A surface built largely from β-strands poses an awkward chemical problem for a binder. Its charged and polar side chains are already well served by water, and a partner that covers them must compensate with close packing or new polar bonds. The site studied here, on an LptE family protein from Cytophagales, was of this kind, and the binder was a nanobody.

Target sequence: MTINNFTLQTAGGPANLPLDLTERLKEYYQRYTNLKVIPSGGDLVLEGAIAGYDLVAVAPTATDQAGLNRLQITVQVRFTNNKDDTKSFEQPFSFYQDFPQNQTLSQNESRLVPKILDQIILDVFNKTAADW

Starting nanobody: QVQLVESVGGLVQPGDSLRLSCAASGPWHKINTVAWFRQVPGKEREFVSHINWVLTIKYADSVEGRFTISRDSAKRTVYLQMNTLAPEDTAAYYCAATIRYTGDGSSPEDYDSWGQGTLVTVSS

The two are predicted to dock like this:
């Protein structure tokens, strides 16, 4: 399996986000599969781009919560199975985390980004692994 | 091998709209960029628009604001919506694809596969 470096295709987000996602993906596949992660020439190729990094306000709920900010990350993913193209796909994957509106993104980013990436990685993995 | 088939073009009047489609067969997931070019007889192919697989879009200045390119991965098709057509838009329209990164993506030499072309005529 080859995991190509992800790129940044949005104006927002940390400059290191594509590299961080790429390394977390490599680690996840190494840990949870018998696949060899090789630098190039894999029969399975995973690649993509950070397509969105969005911060939006969320109105207070009726459950006594303060107003929230929502950080959403969207990743455009391409998976190529060179042995069976019917298992190849490309699609967006997104997830979000909320934090209190009285806090800044910089106060929360290092805590929330890993949580968002972990869910996106799980969703990508489940899509690639559905037919193994 | 990527194979490309354009939809049937047409004869329209100035101000009309027409939508072209470019259906791809073969290894869709290897395609980096799909583009539209057009050619008037006796002239070189002119760049119209392109869209890559991460949805980066470019338009030629002559069509920006009137034409819209889009991509549908489920249908393995790229569309060109042509609005406010004028007689100068009369040409053979070609879709093209490449599996490699293009720099500018505006030159015919950037593309590896070509459709047969379809004629669009806007009456004068």

All structures were computed, and every change in binding reflects how a structure prediction model rated the variant's interface, with nothing measured. Each candidate was made from, and compared with, the best design so far, called the template. Residues are numbered sequentially along each chain, without an antibody numbering scheme, and mutations always refer to the nanobody.

## Candidate 1: position 28

The mutation p.Trp28Phe reduced the size of an aromatic side chain in CDR1. The starting design had no reliable placement on the target, so Trp28 had no assignable partners. The candidate ranked worse and was dropped. It too lacked a dependable pose, leaving no contacts to explain the difference.

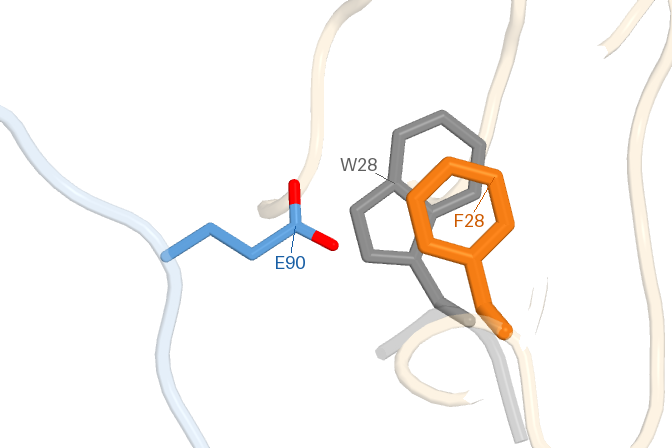
The p.Trp28Phe mutation near target Glu90, with the old side chain gray, the new one orange and target residues blue. Dashes in these pictures mark polar contacts in a single prediction; only those that persist from model to model count as bonds in the text.

## Candidate 2: positions 34 and 57

Next, p.Val34Thr in CDR1 and p.Ile57Thr in CDR2 gave hydroxyl groups to two β-branched positions with no known contacts. The ranking was essentially unchanged. The binding mode remained unresolved, and the starting design stayed as the template.

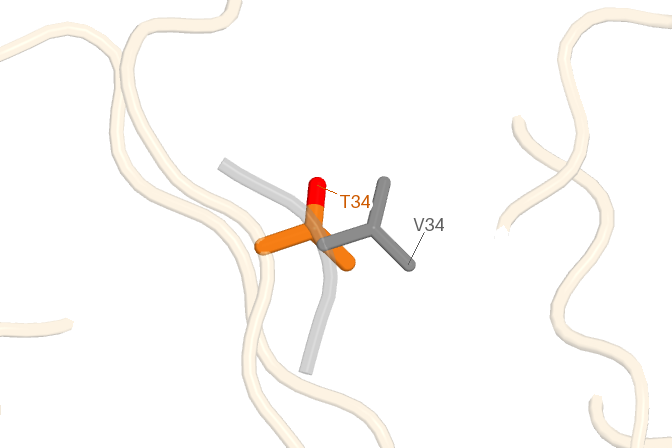
The p.Val34Thr mutation, with no target residue near enough to draw.

## Candidate 3: positions 29 and 53

Here p.His29Phe in CDR1 accompanied p.Trp53Phe in CDR2, neither original residue having established partners. The modelled interface improved, and this became the template.

A credible pose now emerged. Phe29 lay against target Arg78, Asp85, Ser88, Phe89 and Glu90, with a backbone hydrogen bond to Arg78, while Phe53 rested on target Glu47 and Arg78. Phenyl rings plausibly suited the flat guanidinium group and aliphatic stem of that arginine, although neither mutation could be credited alone.

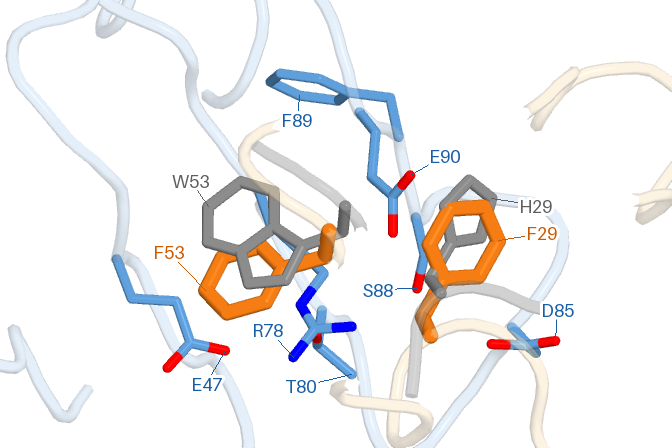
The p.His29Phe and p.Trp53Phe mutations among target Glu47, Arg78, Asp85, Phe89 and Glu90.

## Candidate 4: positions 53 and 56

In CDR2, p.Phe53Asn replaced the ring lying on target Glu47 and Arg78, and p.Thr56Ser trimmed a residue that grazed target Gln9. The pair was predicted to bind far worse and was discarded. No trustworthy pose survived. Losing the ring seemed the likelier cause, given how little Thr56 touched.

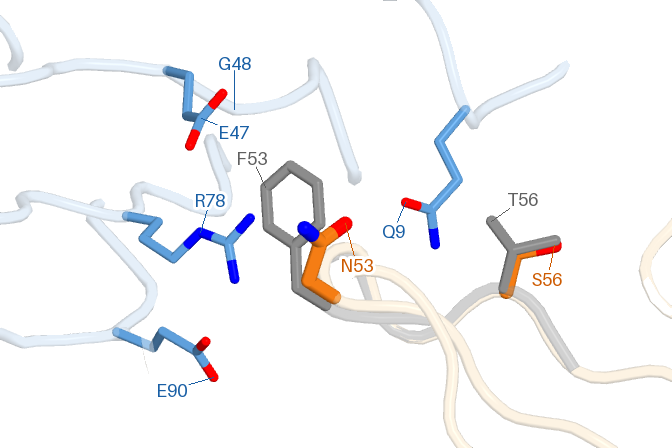
The p.Phe53Asn and p.Thr56Ser mutations overlaid on the template's pose, beside target Gln9, Glu47 and Arg78.

## Candidate 5: position 26

The mutation p.Gly26Leu added a side chain where CDR1 only brushed target Asp85. The modelled interface deteriorated sharply, so glycine was retained. Such a marginal contact did not explain why the pose became uncertain, but the loop may have needed a backbone conformation that glycine adopts more easily.

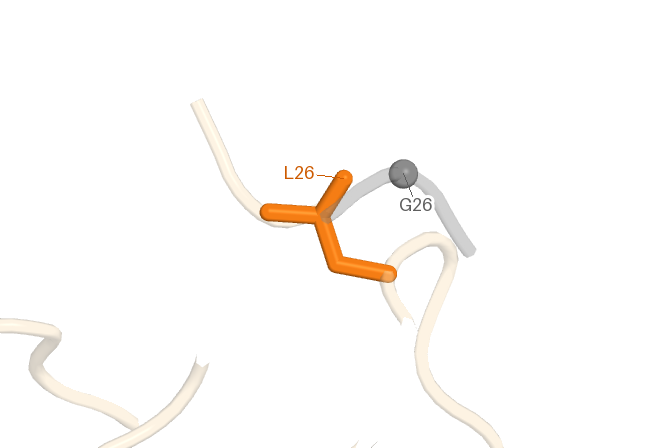
The p.Gly26Leu mutation overlaid on the template's pose, with no target residue within drawing range.

## Candidate 6: positions 30 and 56

The charge reversal p.Lys30Asp, at a residue in faint contact with target Arg78 and Asn82, was combined with p.Thr56Val at the fringe of target Gln9. This candidate ranked better, and both mutations were carried forward.

Asp30 touched the same residues just as lightly, whereas Val56 packed against Gln9, a contact that nanobody Val54 gave up. Relief of repulsion near Arg78 or a closer fit at Gln9 could have been responsible.

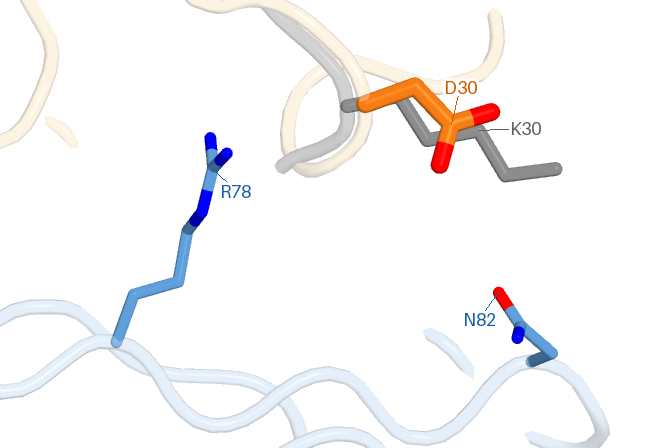
The p.Lys30Asp mutation beside target Arg78 and Asn82.

## Candidate 7: position 31

Ile31 of CDR1, whose backbone was hydrogen-bonded to target Arg78, was altered by p.Ile31Pro. Predicted binding was much worse, and the template stood. The nanobody could no longer be placed with confidence. Proline lacks an amide hydrogen and restricts the backbone, so it may have disrupted that bond, though losing the isoleucine side chain could also have mattered.

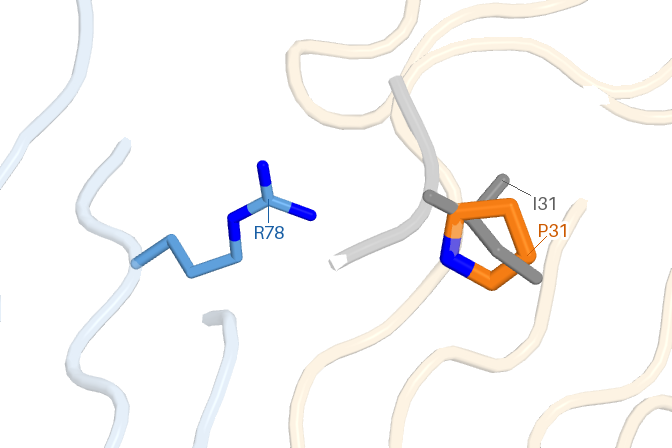
The p.Ile31Pro mutation overlaid on the template's pose, next to target Arg78.

## Candidate 8: positions 28 and 30

This candidate paired p.Trp28Phe with the reversion p.Asp30Lys. Trp28 had skimmed target Arg78 and Glu90, and Asp30 had skimmed Arg78 and Asn82. The ranking hardly moved, and neither mutation was kept.

Both new residues retained those light contacts, while framework Ser73 shifted its hydrogen bond to the backbone of target Glu90. The mutations may have been individually neutral or may have offset each other.

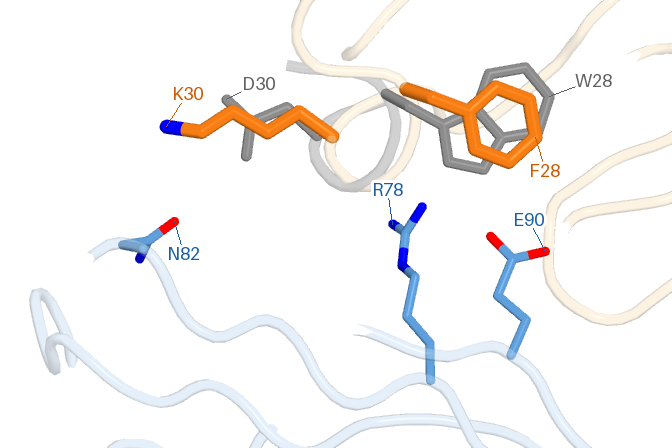
The p.Trp28Phe and p.Asp30Lys mutations near target Arg78, Asn82 and Glu90.

## Candidate 9: positions 54 and 55

In CDR2, p.Val54Pro changed a residue seated on target Gly48, Ala49 and Gln76, and p.Leu55Glu changed one that just reached Gln76. The result ranked far below the template and was set aside. No convincing pose remained. Proline might have distorted the loop, or the new carboxylate might have been repelled by acidic target residues such as Glu90.

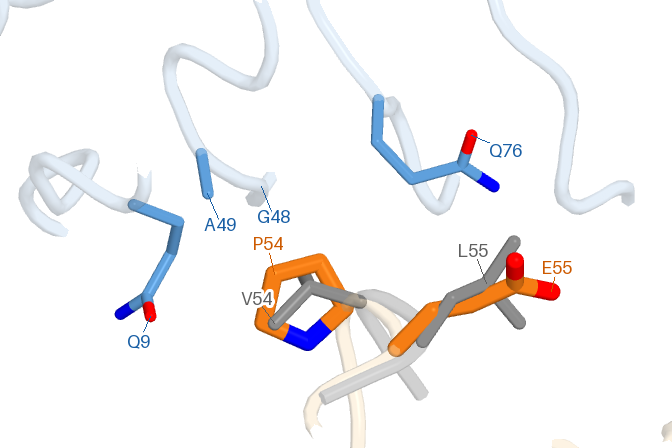
The p.Val54Pro and p.Leu55Glu mutations overlaid on the template's pose, facing target Gln9, Gly48, Ala49 and Gln76.

## Candidate 10: position 29

With p.Phe29Tyr, a hydroxyl was added to the ring lodged among target Arg78, Asp85, Ser88, Phe89 and Glu90. Predicted binding stayed about level, so phenylalanine remained.

Tyr29 preserved the earlier contacts, packed on target Thr80 and hydrogen-bonded to the backbone of Ser88. That bond perhaps only repaid the cost of taking the hydroxyl out of water.

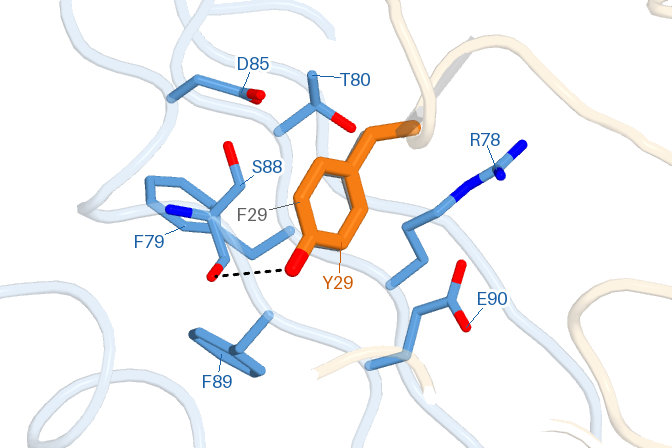
The p.Phe29Tyr mutation surrounded by target Arg78, Thr80, Asp85, Ser88, Phe89 and Glu90.

## Candidate 11: positions 29 and 53

Together, p.Phe29Ile and p.Phe53Leu substituted aliphatic side chains for both rings that packed on target Arg78. A steep deterioration of the modelled interface followed, and the rings were kept. The pose was no longer well defined, suggesting that at least one position needed aromatic size or flatness as well as hydrophobicity.

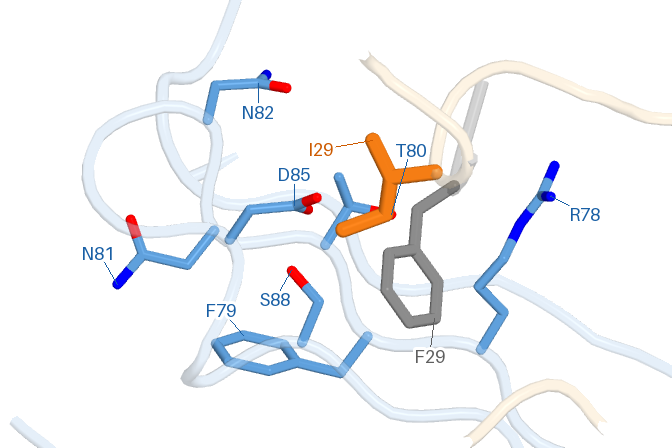
The p.Phe29Ile mutation overlaid on the template's pose, near target Arg78, Thr80, Asp85 and Ser88.

## Candidate 12: position 55

The single mutation p.Leu55Tyr lengthened a side chain that made only glancing contact with target Gln76. It was predicted to bind better and entered the template.

Tyr55 packed on target Gln76 and Glu90 and hydrogen-bonded to Glu90, while nanobody Ser73 lost its own bond to that residue. The gain probably came from a ring that covered more surface and delivered a hydroxyl to an acidic partner.

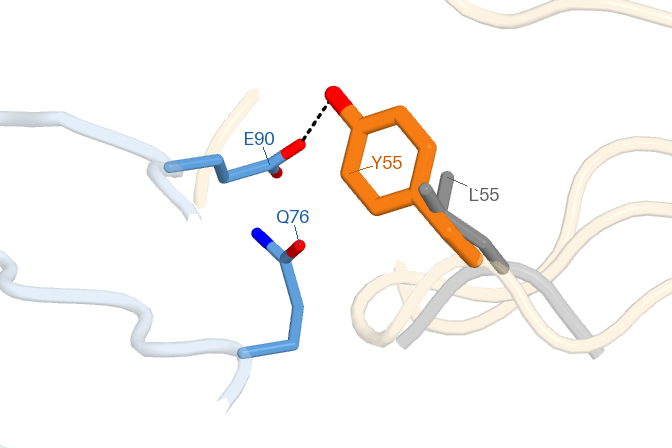
The p.Leu55Tyr mutation with target Gln76 and Glu90.

## Candidate 13: positions 29 and 31

The mutations p.Phe29Gln and p.Ile31Gln placed amides at the two CDR1 residues whose backbones bonded to target Arg78. Phe29 also packed broadly there, its partners now including Thr80. The candidate ranked much worse and was abandoned, having no dependable pose. Flexible, polar glutamines presumably could not reproduce the ring's packing or hold the loop in shape.

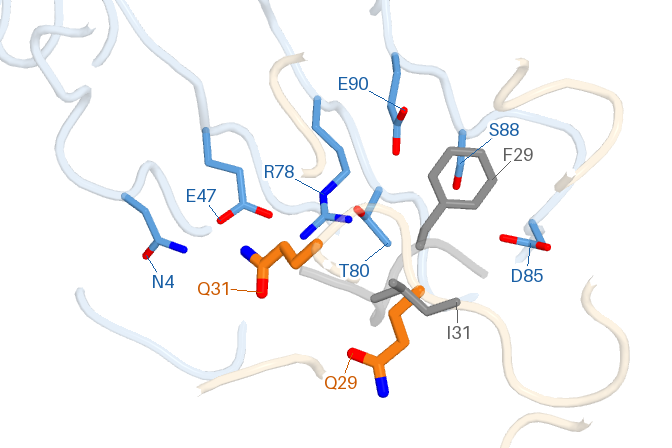
The p.Phe29Gln and p.Ile31Gln mutations overlaid on the template's pose, near target Glu47, Arg78, Thr80 and Glu90.

## Candidate 14: position 28

On the current template, p.Trp28Phe was tested alone, with Trp28 still at the margin of target Arg78 and Glu90. The modelled interface improved, and Phe28 was adopted.

Its contacts were equally slight and offered no explanation. The same mutation had ranked worse in the starting design, so its value evidently depended on the surrounding sequence.

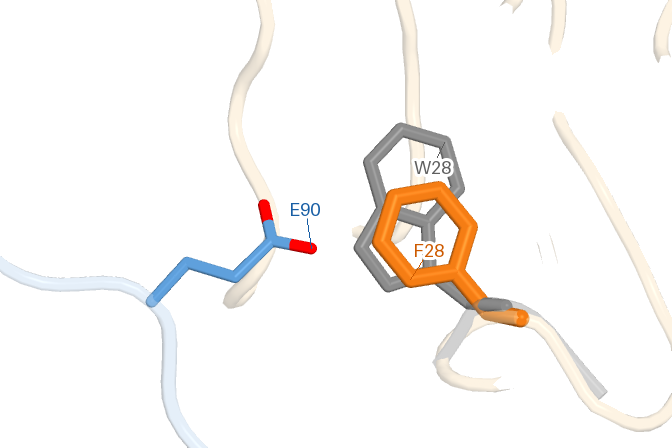
The p.Trp28Phe mutation beside target Glu90.

## Candidate 15: position 106

In CDR3, p.Ser106Thr added a methyl group to a residue with no persistent target contact. No appreciable change in ranking resulted, and serine was retained. Thr106 likewise stayed clear of the target, which probably accounted for the indifference.

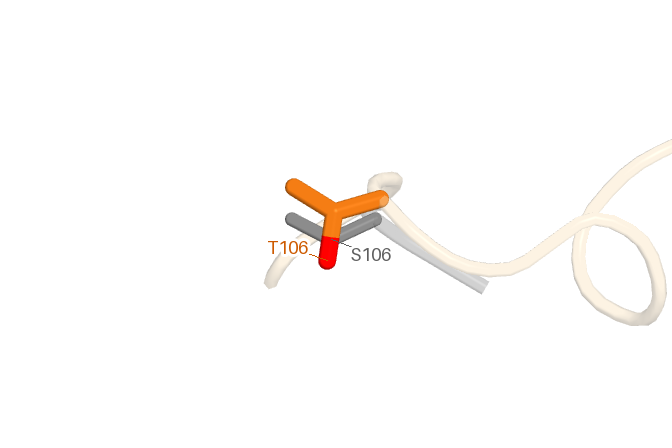
The p.Ser106Thr mutation, with no target residue close enough to show.

## Candidate 16: positions 30 and 31

Here p.Asp30Glu extended a residue that grazed target Arg78, while p.Ile31Ala shortened its neighbour, which bonded to Arg78 through the backbone. The candidate was predicted to bind far worse and was not kept.

Its placement became unreliable. Since alanine can form the same backbone bonds, the isoleucine side chain may have supported the loop, although an effect of Glu30 could not be excluded.

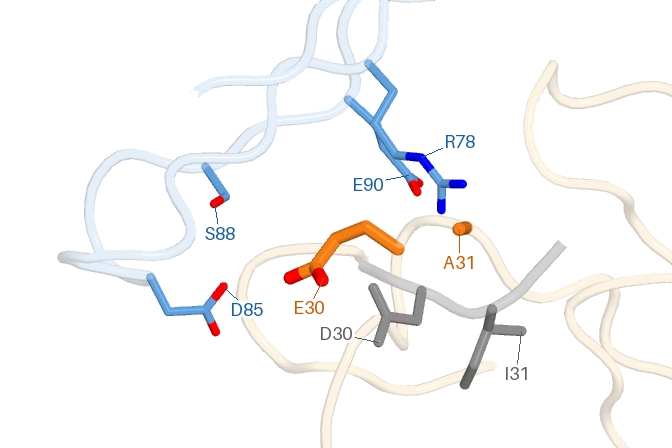
The p.Asp30Glu and p.Ile31Ala mutations overlaid on the template's pose, near target Arg78, Asp85, Ser88 and Glu90.

## What the predictions favored

Candidate 14 was the best design overall, carrying p.Trp28Phe, p.His29Phe, p.Lys30Asp, p.Trp53Phe, p.Leu55Tyr and p.Thr56Val. It ranked far better than the start, although its predicted interface was only moderately confident.

Final nanobody: QVQLVESVGGLVQPGDSLRLSCAASGPFFDINTVAWFRQVPGKEREFVSHINFVYVIKYADSVEGRFTISRDSAKRTVYLQMNTLAPEDTAAYYCAATIRYTGDGSSPEDYDSWGQGTLVTVSS

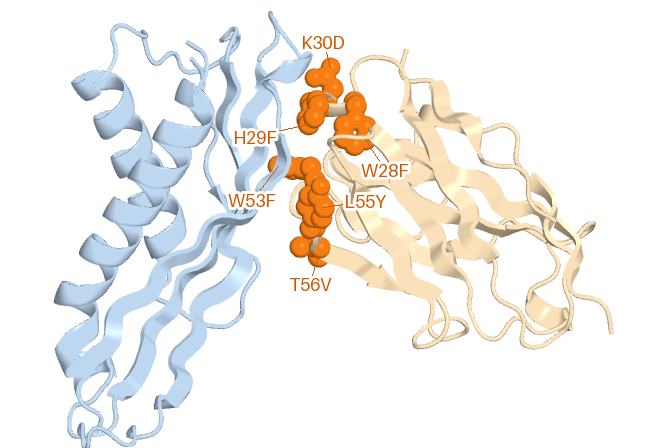
The final complex, with the target pale blue, the nanobody pale orange and side chains differing from the start as orange spheres.

The modelled interface centred on target Arg78, which packed against nanobody Phe29 and Phe53 and bonded to the backbone at positions 29 and 31. In CDR2, Val54 covered target Gly48, Ala49 and Gln76, Tyr55 engaged Gln76 and Glu90, and Val56 met Gln9. Framework Arg71 and Arg76 formed salt bridges with target Glu90 and Asp85, respectively, though Arg71 also lay near the like-charged Arg78. Ser73 packed on Glu90. These framework positions were never varied.

The predictions therefore favored phenylalanine or tyrosine at nanobody position 29, phenylalanine at 53, tyrosine at 55 and compact hydrophobic side chains at 54 and 56, with Gly26 and Ile31 preserved. They disfavored leucine at 26 and proline at 31. On the weaker evidence of paired mutations, they also argued against non-aromatic residues at 29 or 53, glutamine or alanine at 31, and proline at 54 together with glutamate at 55.